# Side-chain swaps in a minibinder against an Alteromonas TonB-dependent receptor-like protein

The target was a TonB-dependent receptor-like beta-barrel domain-containing protein from Alteromonas sp.

Target sequence: MVLDDIDLTRELKQVTNYSLGLRFPLSTDTALQIGFFTDNSNGVIDFDIPYQRVEAIDTRGISVAYETKLMGYPLTLGLYAKQGDGKVRYADVRYVEAITGVSLYPENDSNDVQSGEKSSVVIFASMDF

Starting minibinder: SHEVLVIIPILALKIDENGNKRLSLFIFFDTYRNFDGKPVDLKAVQKDADEIIESARKEYDEVYARLFFFPN

Modelled complex:
């Protein structure tokens, strides 16, 4: 019975995300959508947690979609792209080093904190029946 | 700097409570890079890719909603 300390050992921050979408009807059966959004991380780097593996990379992006019909079925085609940079902590490598006795990354003096970048491009198609 | 590109195709079928069907294809092109010249951690890339696949299978509406703000 250790119900409360599990929540205390998983430090997650409250995340606020914003989005804005615009839709432009082009004809009876076609439209264009443009969106802007954030995808902020809830990860928290906490040096009191040994062997932590966490990612704290906030991203933002844009989306574009084209609505139409094909043979009478609604069809949506589009893409989005998002990008972000931030910090990551892969201190779990220190657990491996403690067990094996081998120093895998002897030059990592930043409490296993590294700068990271990720990006995503998504192409999509969706049809309603 | 080292970059890793992961390409994840996802085909999803959603059936709503009224029996309406939506078939969707998503192709993710995800790129990972470290600024400090260290190699990309492939285990973290695999974990992130697995989360994208699982999210698309379980929460299709949330992925789709990020692309569209006004349902039609």
């Amino acid at each position: 019975m250790v119900l409360d300390d599990i929540d205390l050992t998983r430090e997650l921050k409250q995340v606020t995300n914003y989005s804005l979408g615009l839709r432009f009807p082009l004809s009876t059966d076609t439209a264009l959508q443009i969106g802007f959004f954030t995808d902020n991380s809830n990860g928290v780097i906490d040096f009191d947690i040994p062997y932590q593996r966490v990612e704290a990379i906030d991203t933002r992006g844009i989306s574009v979609a084209y609505e139409t019909k094909l043979m009478g079925y609604p069809l949506t085609l589009g893409l989005y792209a998002k990008q972000g940079d931030g910090k990551v902590r892969y201190a779990d490598v220190r657990y491996v080093e403690a067990i094996t006795g081998v120093s895998l990354y002897p030059e990592n003096d930043s409490n296993d904190v590294q700068s990271g970048e990720k990006s995503s491009v998504v192409i999509f198609a969706s049809m309603d029946f | 700097s080292h970059e890793v590109l992961v390409i994840i195709p996802i085909l999803a079928l959603k059936i709503d409570e009224n029996g309406n069907k939506r078939l969707s294809l998503f192709i993710f092109f995800d790129t990972y890079r470290n600024f400090d010249g260290k190699p990309v951690d492939l285990k973290a890339v695999q974990k992130d890719a697995d989360e994208i696949i699982e999210s698309a299978r379980k929460e299709y509406d949330e992925v789709y909603a990020r692309l569209f703000f006004f349902p039609n």

All structures and binding effects here came from computation rather than experiment.

## R22L/K38I

Binder Arg22 formed a salt bridge with target Asp128, while binder Lys38 hydrogen-bonded to target Asn108 and touched Gln114. Predicted binding was reduced, so the parent sequence stayed. The variant could not be placed reliably, leaving the cause uncertain, although neither hydrophobic side chain could have supplied those polar bonds.

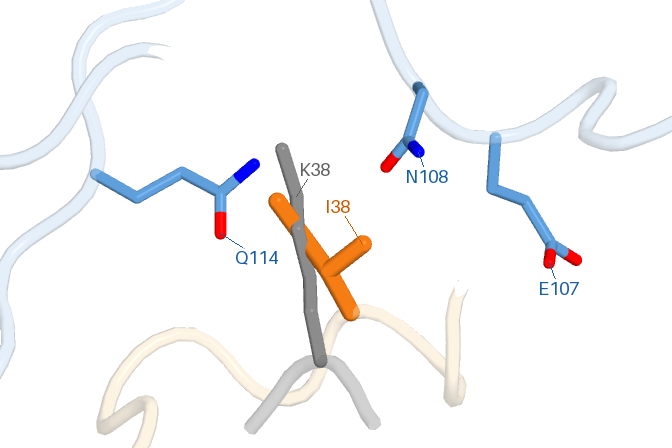
K38I near Glu107, Asn108 and Gln114, with the old side chain gray, the new one orange and target residues blue. Each close-up shows one of several predicted models, with close polar atoms joined by dashes; the discussion ignores those that don't recur across predictions.

## F35K/K47E

Binder Phe35, in a loop, lay against target Glu117; helix residue Lys47 had no lasting contact. This pair gave a predicted gain and became the parent sequence. Lys35 formed salt bridges with target Asp85 and Glu117 and a backbone hydrogen bond with Ser115, while Glu47 paired with target Arg53. Better charge matching probably outweighed the loss of binder Lys38's hydrogen bond.

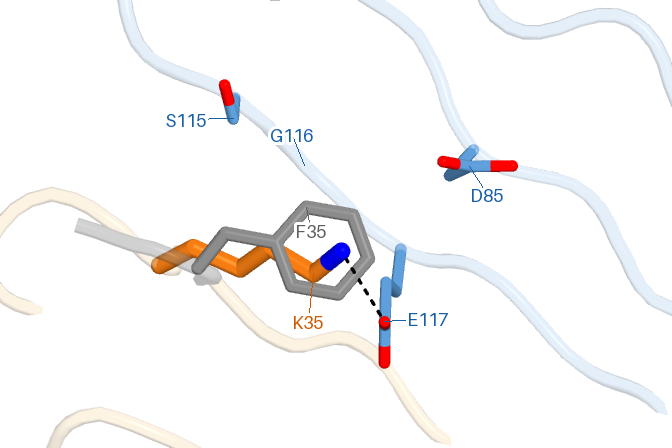
F35K with target Asp85, Ser115, Gly116 and Glu117.

## I27V/L67F

Binder Ile27, on the second strand, shared a backbone hydrogen bond with target Ile123, and Leu67, on the third, touched target Tyr80 and Phe124. Predicted binding was unchanged, and the swaps were dropped. Val27 kept the bond and nestled against Ile123, while Phe67 reached Tyr80 and Val122, apparently an even trade of hydrophobic contacts.

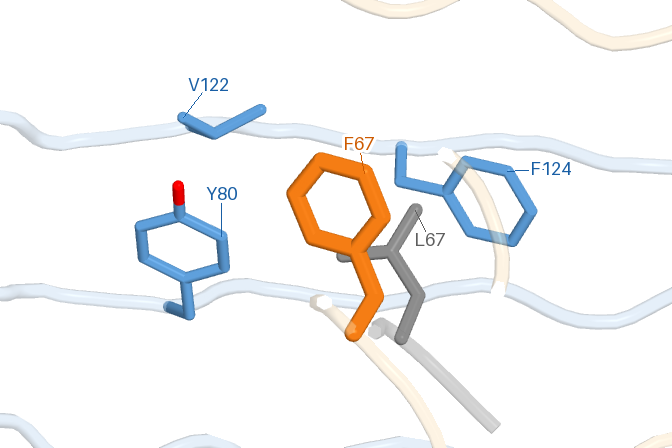
L67F with target Tyr80, Val122 and Phe124.

## R33E/D36E/D48G

Binder Arg33 held target Glu117 by a salt bridge and a backbone bond, Asp36 touched target Gln114 and Ser115, and Asp48 paired with target Lys118. The variant was predicted to bind more weakly and was discarded. Glu36 still bonded to Ser115, but Glu33 faced Glu117 with a like charge and Gly48 lost contact. Repulsion and two missing salt bridges plausibly explained the loss.

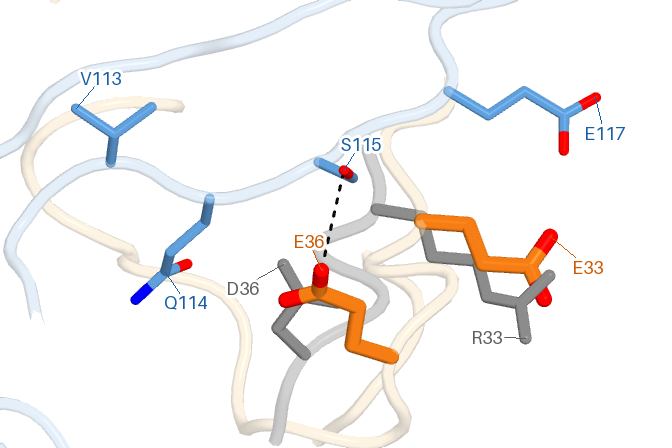
D36E and R33E with target Val113, Gln114, Ser115 and Glu117.

## N20V/R33H

Binder Asn20 grazed target Phe129, and Arg33 had its salt bridge to Glu117. The swaps were predicted to be harmless but were not kept. Val20 rested against target Asp128, and His33 retained only the backbone bond. Both the Glu117 bridge at this position and the bridge from binder Asp48 to Lys118 disappeared, suggesting that neither was essential.

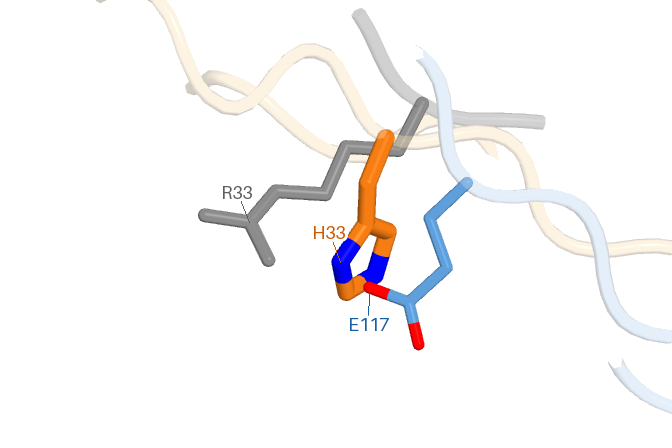
R33H with target Glu117.

## F28R/D48E

Binder Phe28 touched target Val122, and Asp48 paired with target Lys118 while lying near Glu55. Predicted binding improved, making this the parent sequence. Arg28 kept the Val122 contact but approached target Lys82, a like charge, and Glu48 had the same partners as before. These contacts did not explain the gain, though new packing of binder Val63 and Arg66 against target Phe124 and Phe37, respectively, may have helped.

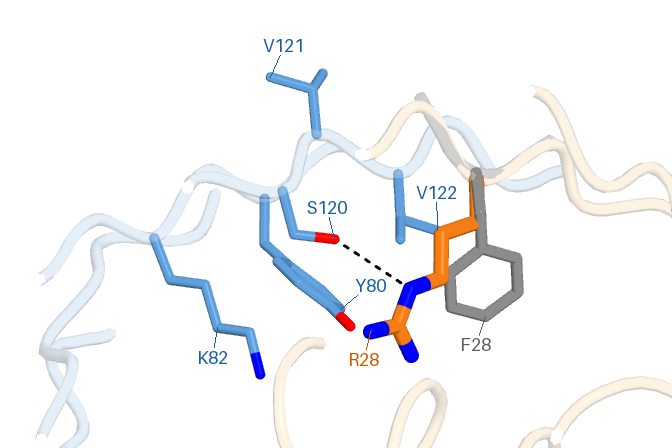
F28R with target Tyr80, Lys82, Ser120, Val121 and Val122.

## R22N/K35R

Binder Arg22 paired with target Asp128, and Lys35 paired with target Asp85 while touching Ser115 and Glu117. A large predicted loss followed, and the parent sequence stayed. Asn22 hydrogen-bonded to target Ser126, Met127 and Asp128, and Arg35 bridged Asp85 and Glu117. The missing charge at 22 was one possible cause; binder Arg28's new proximity to target Lys118 was another.

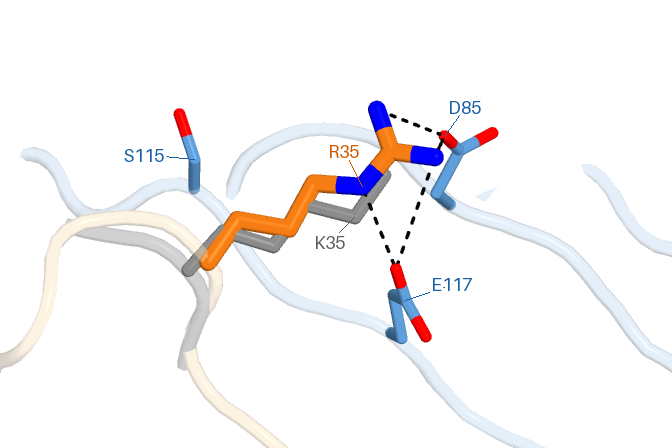
K35R with target Asp85, Ser115 and Glu117.

## K21L/D30E/R66V

Binder Lys21 made a backbone bond with target Phe129, and Asp30 hydrogen-bonded to target Ser120. Binder Arg66 paired with target Asp39, bonded to Ser63 and Tyr80, and touched Phe37. The variant was predicted to bind much more weakly and was dropped. Leu21 and Glu30 kept their bonds, and Glu30 added a bridge to target Lys118, but Val66 retained only Phe37 and the binder shifted. Losing the arginine's polar network seemed the likeliest cause.

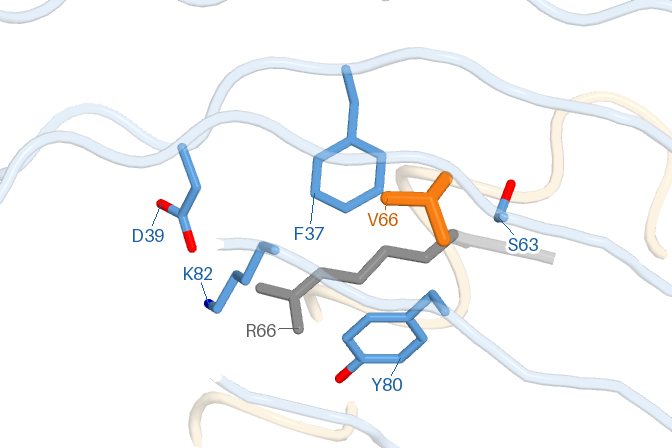
R66V with target Phe37, Asp39, Ser63, Tyr80 and Lys82.

## F26W/E48A/F68G

Binder Phe26 touched target Val122 and Phe124, Glu48 paired with Lys118, and Phe68 lay against target Ala65, Thr76 and Phe124. Together the swaps were predicted to be harmful and were left out. Trp26 added target Tyr80, but Ala48 and Gly68 lost their contacts and the binder moved. The larger ring apparently could not make up for two truncated side chains.

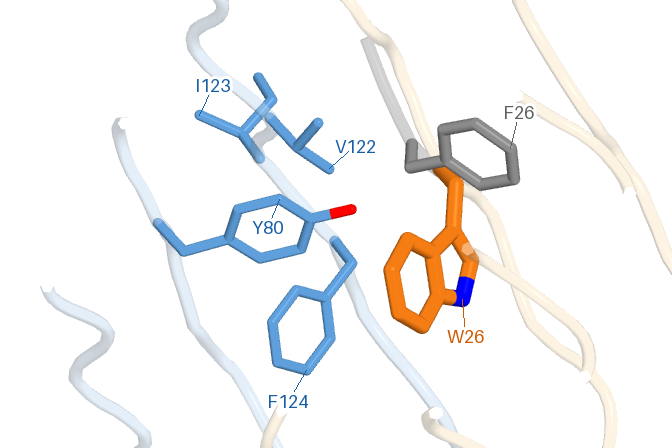
F26W with target Tyr80, Val122, Ile123 and Phe124.

## L23R/F29M/E48D

Binder Leu23 made a backbone bond with target Met127, Phe29 covered target Val121 and Ile123, and Glu48 paired with Lys118. Predicted binding fell sharply, so the parent sequence remained. Arg23 added contacts with target Phe129, Met29 lost Ile123, and Asp48 switched to target Arg53. Thinner hydrophobic packing, or a charge beside the nonpolar Met127 and Phe129, may have been responsible.

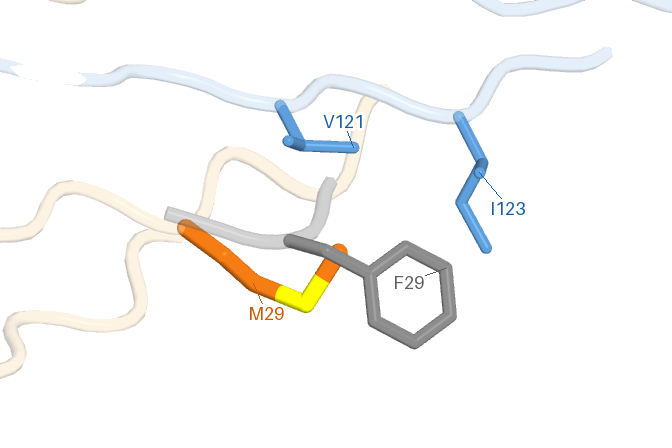
F29M with target Val121 and Ile123.

## I7V/A44P/K58E

Binder Ala44, in the helix, touched target Tyr90, whereas Ile7 and Lys58 had no persistent contact. The variant was predicted to bind more tightly and became the parent sequence. None of the new residues held the target. The binder shifted, Lys35 regained its bridge to target Glu117 and Asp36 touched target Gln114, while Phe29 lost its side-chain packing. The benefit was presumably indirect and could not be assigned to one swap.

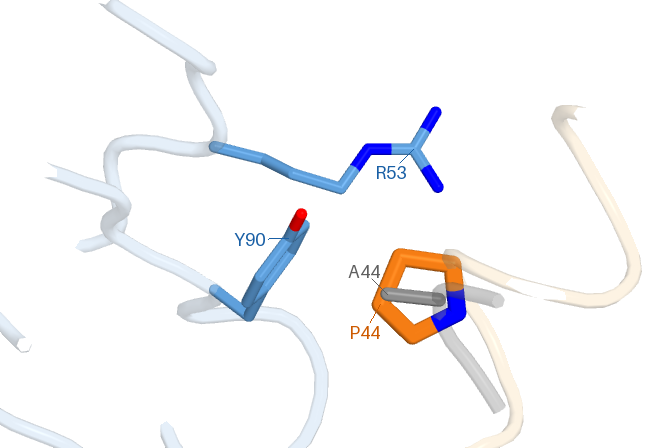
A44P with target Arg53 and Tyr90.

## F29V/K43R

Binder Phe29 now made only a backbone bond with target Val121, and Lys43 had no regular partner. The result was a large predicted loss, and neither swap was kept. Val29 preserved the bond, and Arg43 brushed target Val93 and Leu104. The binder shifted and its Arg28 lost a hydrogen bond to target Ser120, hinting that the ring at 29 helped position the strand.

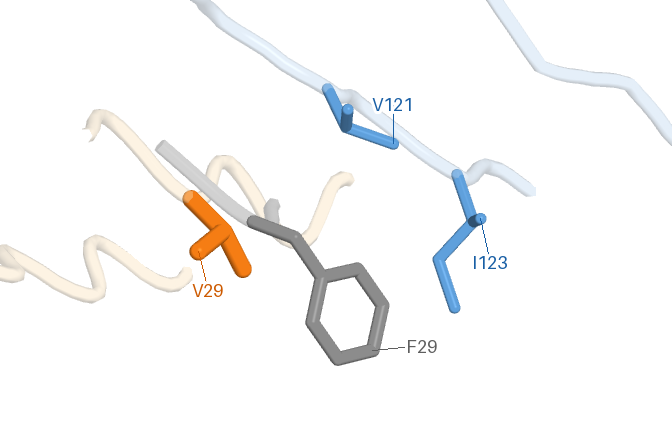
F29V with target Val121 and Ile123.

## L23F/D36K

Binder Leu23 bonded to the backbone of target Met127, while Asp36 touched Gln114 and hydrogen-bonded to the backbone of Ser115. The pair was predicted to be very harmful and was discarded. Phe23 kept its bond, but Lys36 only skimmed Ser115, and the binder moved. Lysine cannot accept a hydrogen bond as aspartate does, which may have loosened the loop.

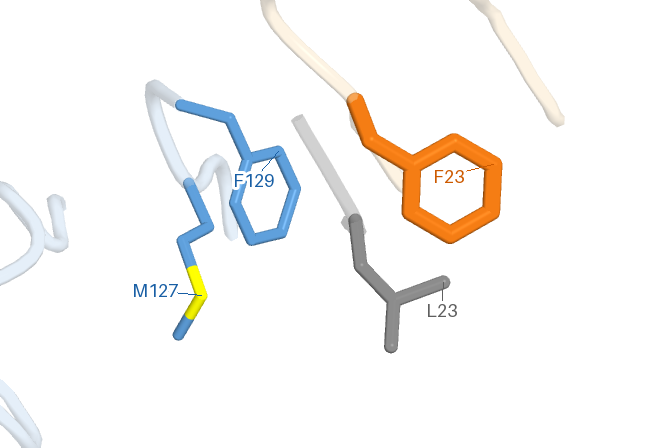
L23F with target Met127 and Phe129.

## L23I/E47D

Binder Leu23 had its bond to Met127, and Glu47 now only grazed target Arg53. Predicted binding was about the same, and the parent sequence stayed. Ile23 added contact with target Phe129 and Asp47 paired with Arg53. Losing the binder loop's bridge to Glu117 and its contact with Gln114 perhaps offset these additions.

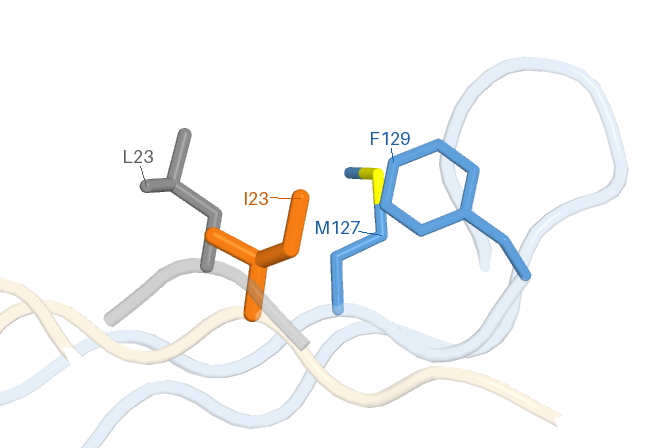
L23I with target Met127 and Phe129.

## F29L/N34L

Binder Phe29 bonded to Val121 through its backbone, and Asn34 lightly touched target Gln114 and Ser115. Predicted binding was greatly reduced, and the swaps were dropped. Leu29 kept the bond, while Leu34 made only glancing contacts, including target Val88 and Tyr90. The binder shifted, losing its side-chain bonds from Arg28 to Ser120 and from Glu48 to Lys118. Either swap might have disturbed the strand's fit.

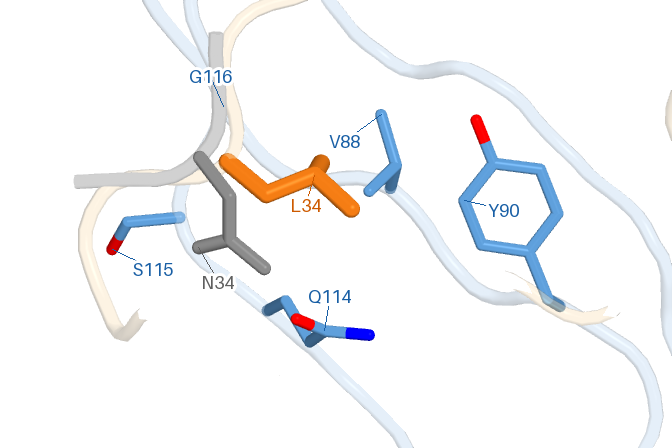
N34L with target Val88, Tyr90, Gln114, Ser115 and Gly116.

## S24T/P44L/E47D

Binder Ser24 hydrogen-bonded to target Ser126, Pro44 had no lasting contact, and Glu47 grazed Arg53. This variant showed a large predicted loss and was not carried forward. Thr24 kept the bond and added target Phe124, Leu44 met target Val88 and Tyr90, and Asp47 still only grazed Arg53. Binder Glu48 lost its bridge to Lys118, but the contacts poorly explained so large a drop.

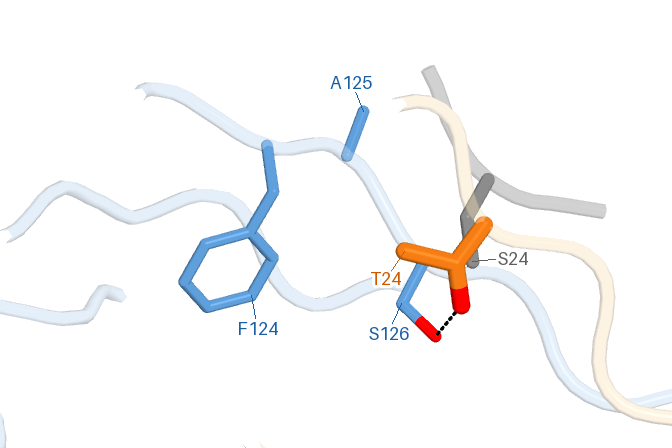
S24T with target Phe124, Ala125 and Ser126.

## N34W/D41F/E47Y

Binder Asn34 brushed Gln114 and Ser115, Asp41 touched target Tyr90, and Glu47 grazed Arg53. The variant was predicted to bind far more weakly, leaving the parent sequence in place. Trp34 lay against Tyr90 and Gln114, but Phe41 and Tyr47 found no partner. The binder shifted and Lys35 lost its backbone bond to Ser115, suggesting that three bulky rings fitted this largely polar region badly.

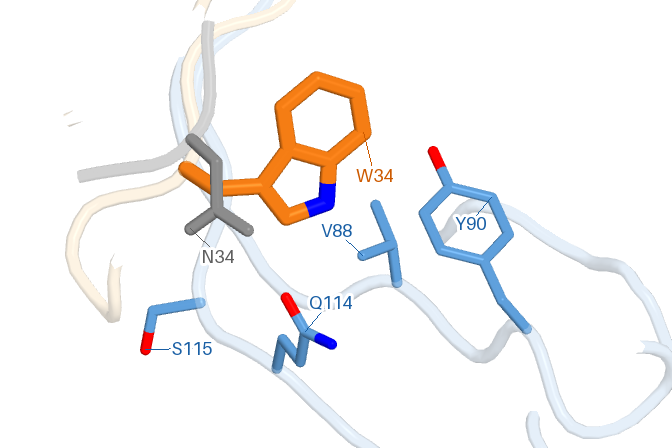
N34W with target Val88, Tyr90, Gln114 and Ser115.

## What the predictions favored

The best design carried I7V/F28R/F35K/A44P/K47E/D48E/K58E. It was predicted to bind much more tightly than the starting design, with a confidently modelled interface.

Final minibinder: SHEVLVVIPILALKIDENGNKRLSLFIRFDTYRNKDGKPVDLKPVQEEADEIIESAREEYDEVYARLFFFPN

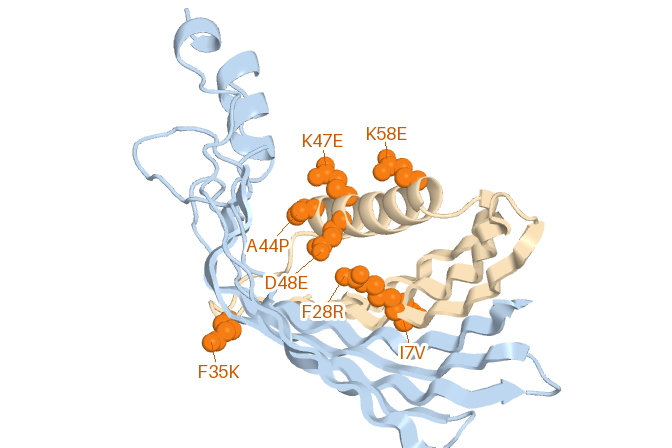
The final complex, with the target pale blue, the binder pale orange and side chains that differ from the start as orange spheres.

The modelled interface rested on strand pairing: the odd-numbered binder residues from 21 to 35 made backbone bonds along the target from Phe129 to Ser115. Between them, the predictions favored small polar Ser24 and Asp30 opposite target Ser126 and Ser120, aromatic Phe26 over Val122 and Phe124, and Arg28 reaching Ser120 and Val122.

They also favored complementary charges: binder Arg22 at target Asp128, Lys35 and Arg33 at Glu117, and Glu48 at Lys118, with Asp36 bonding to Ser115. Histidine was tolerated at binder position 33, as were valine at 27 and isoleucine at 23.

Predicted losses accompanied removing binder Arg22, Phe29 or Arg66, placing an acid at 33 or lysine at 36, and putting bulky hydrophobic residues at 34. Each came with other swaps, so these are cautions rather than isolated effects. Extra contacts often failed to improve predicted binding, and the safer course appeared to be preserving the strand's fit and matching the charges around it.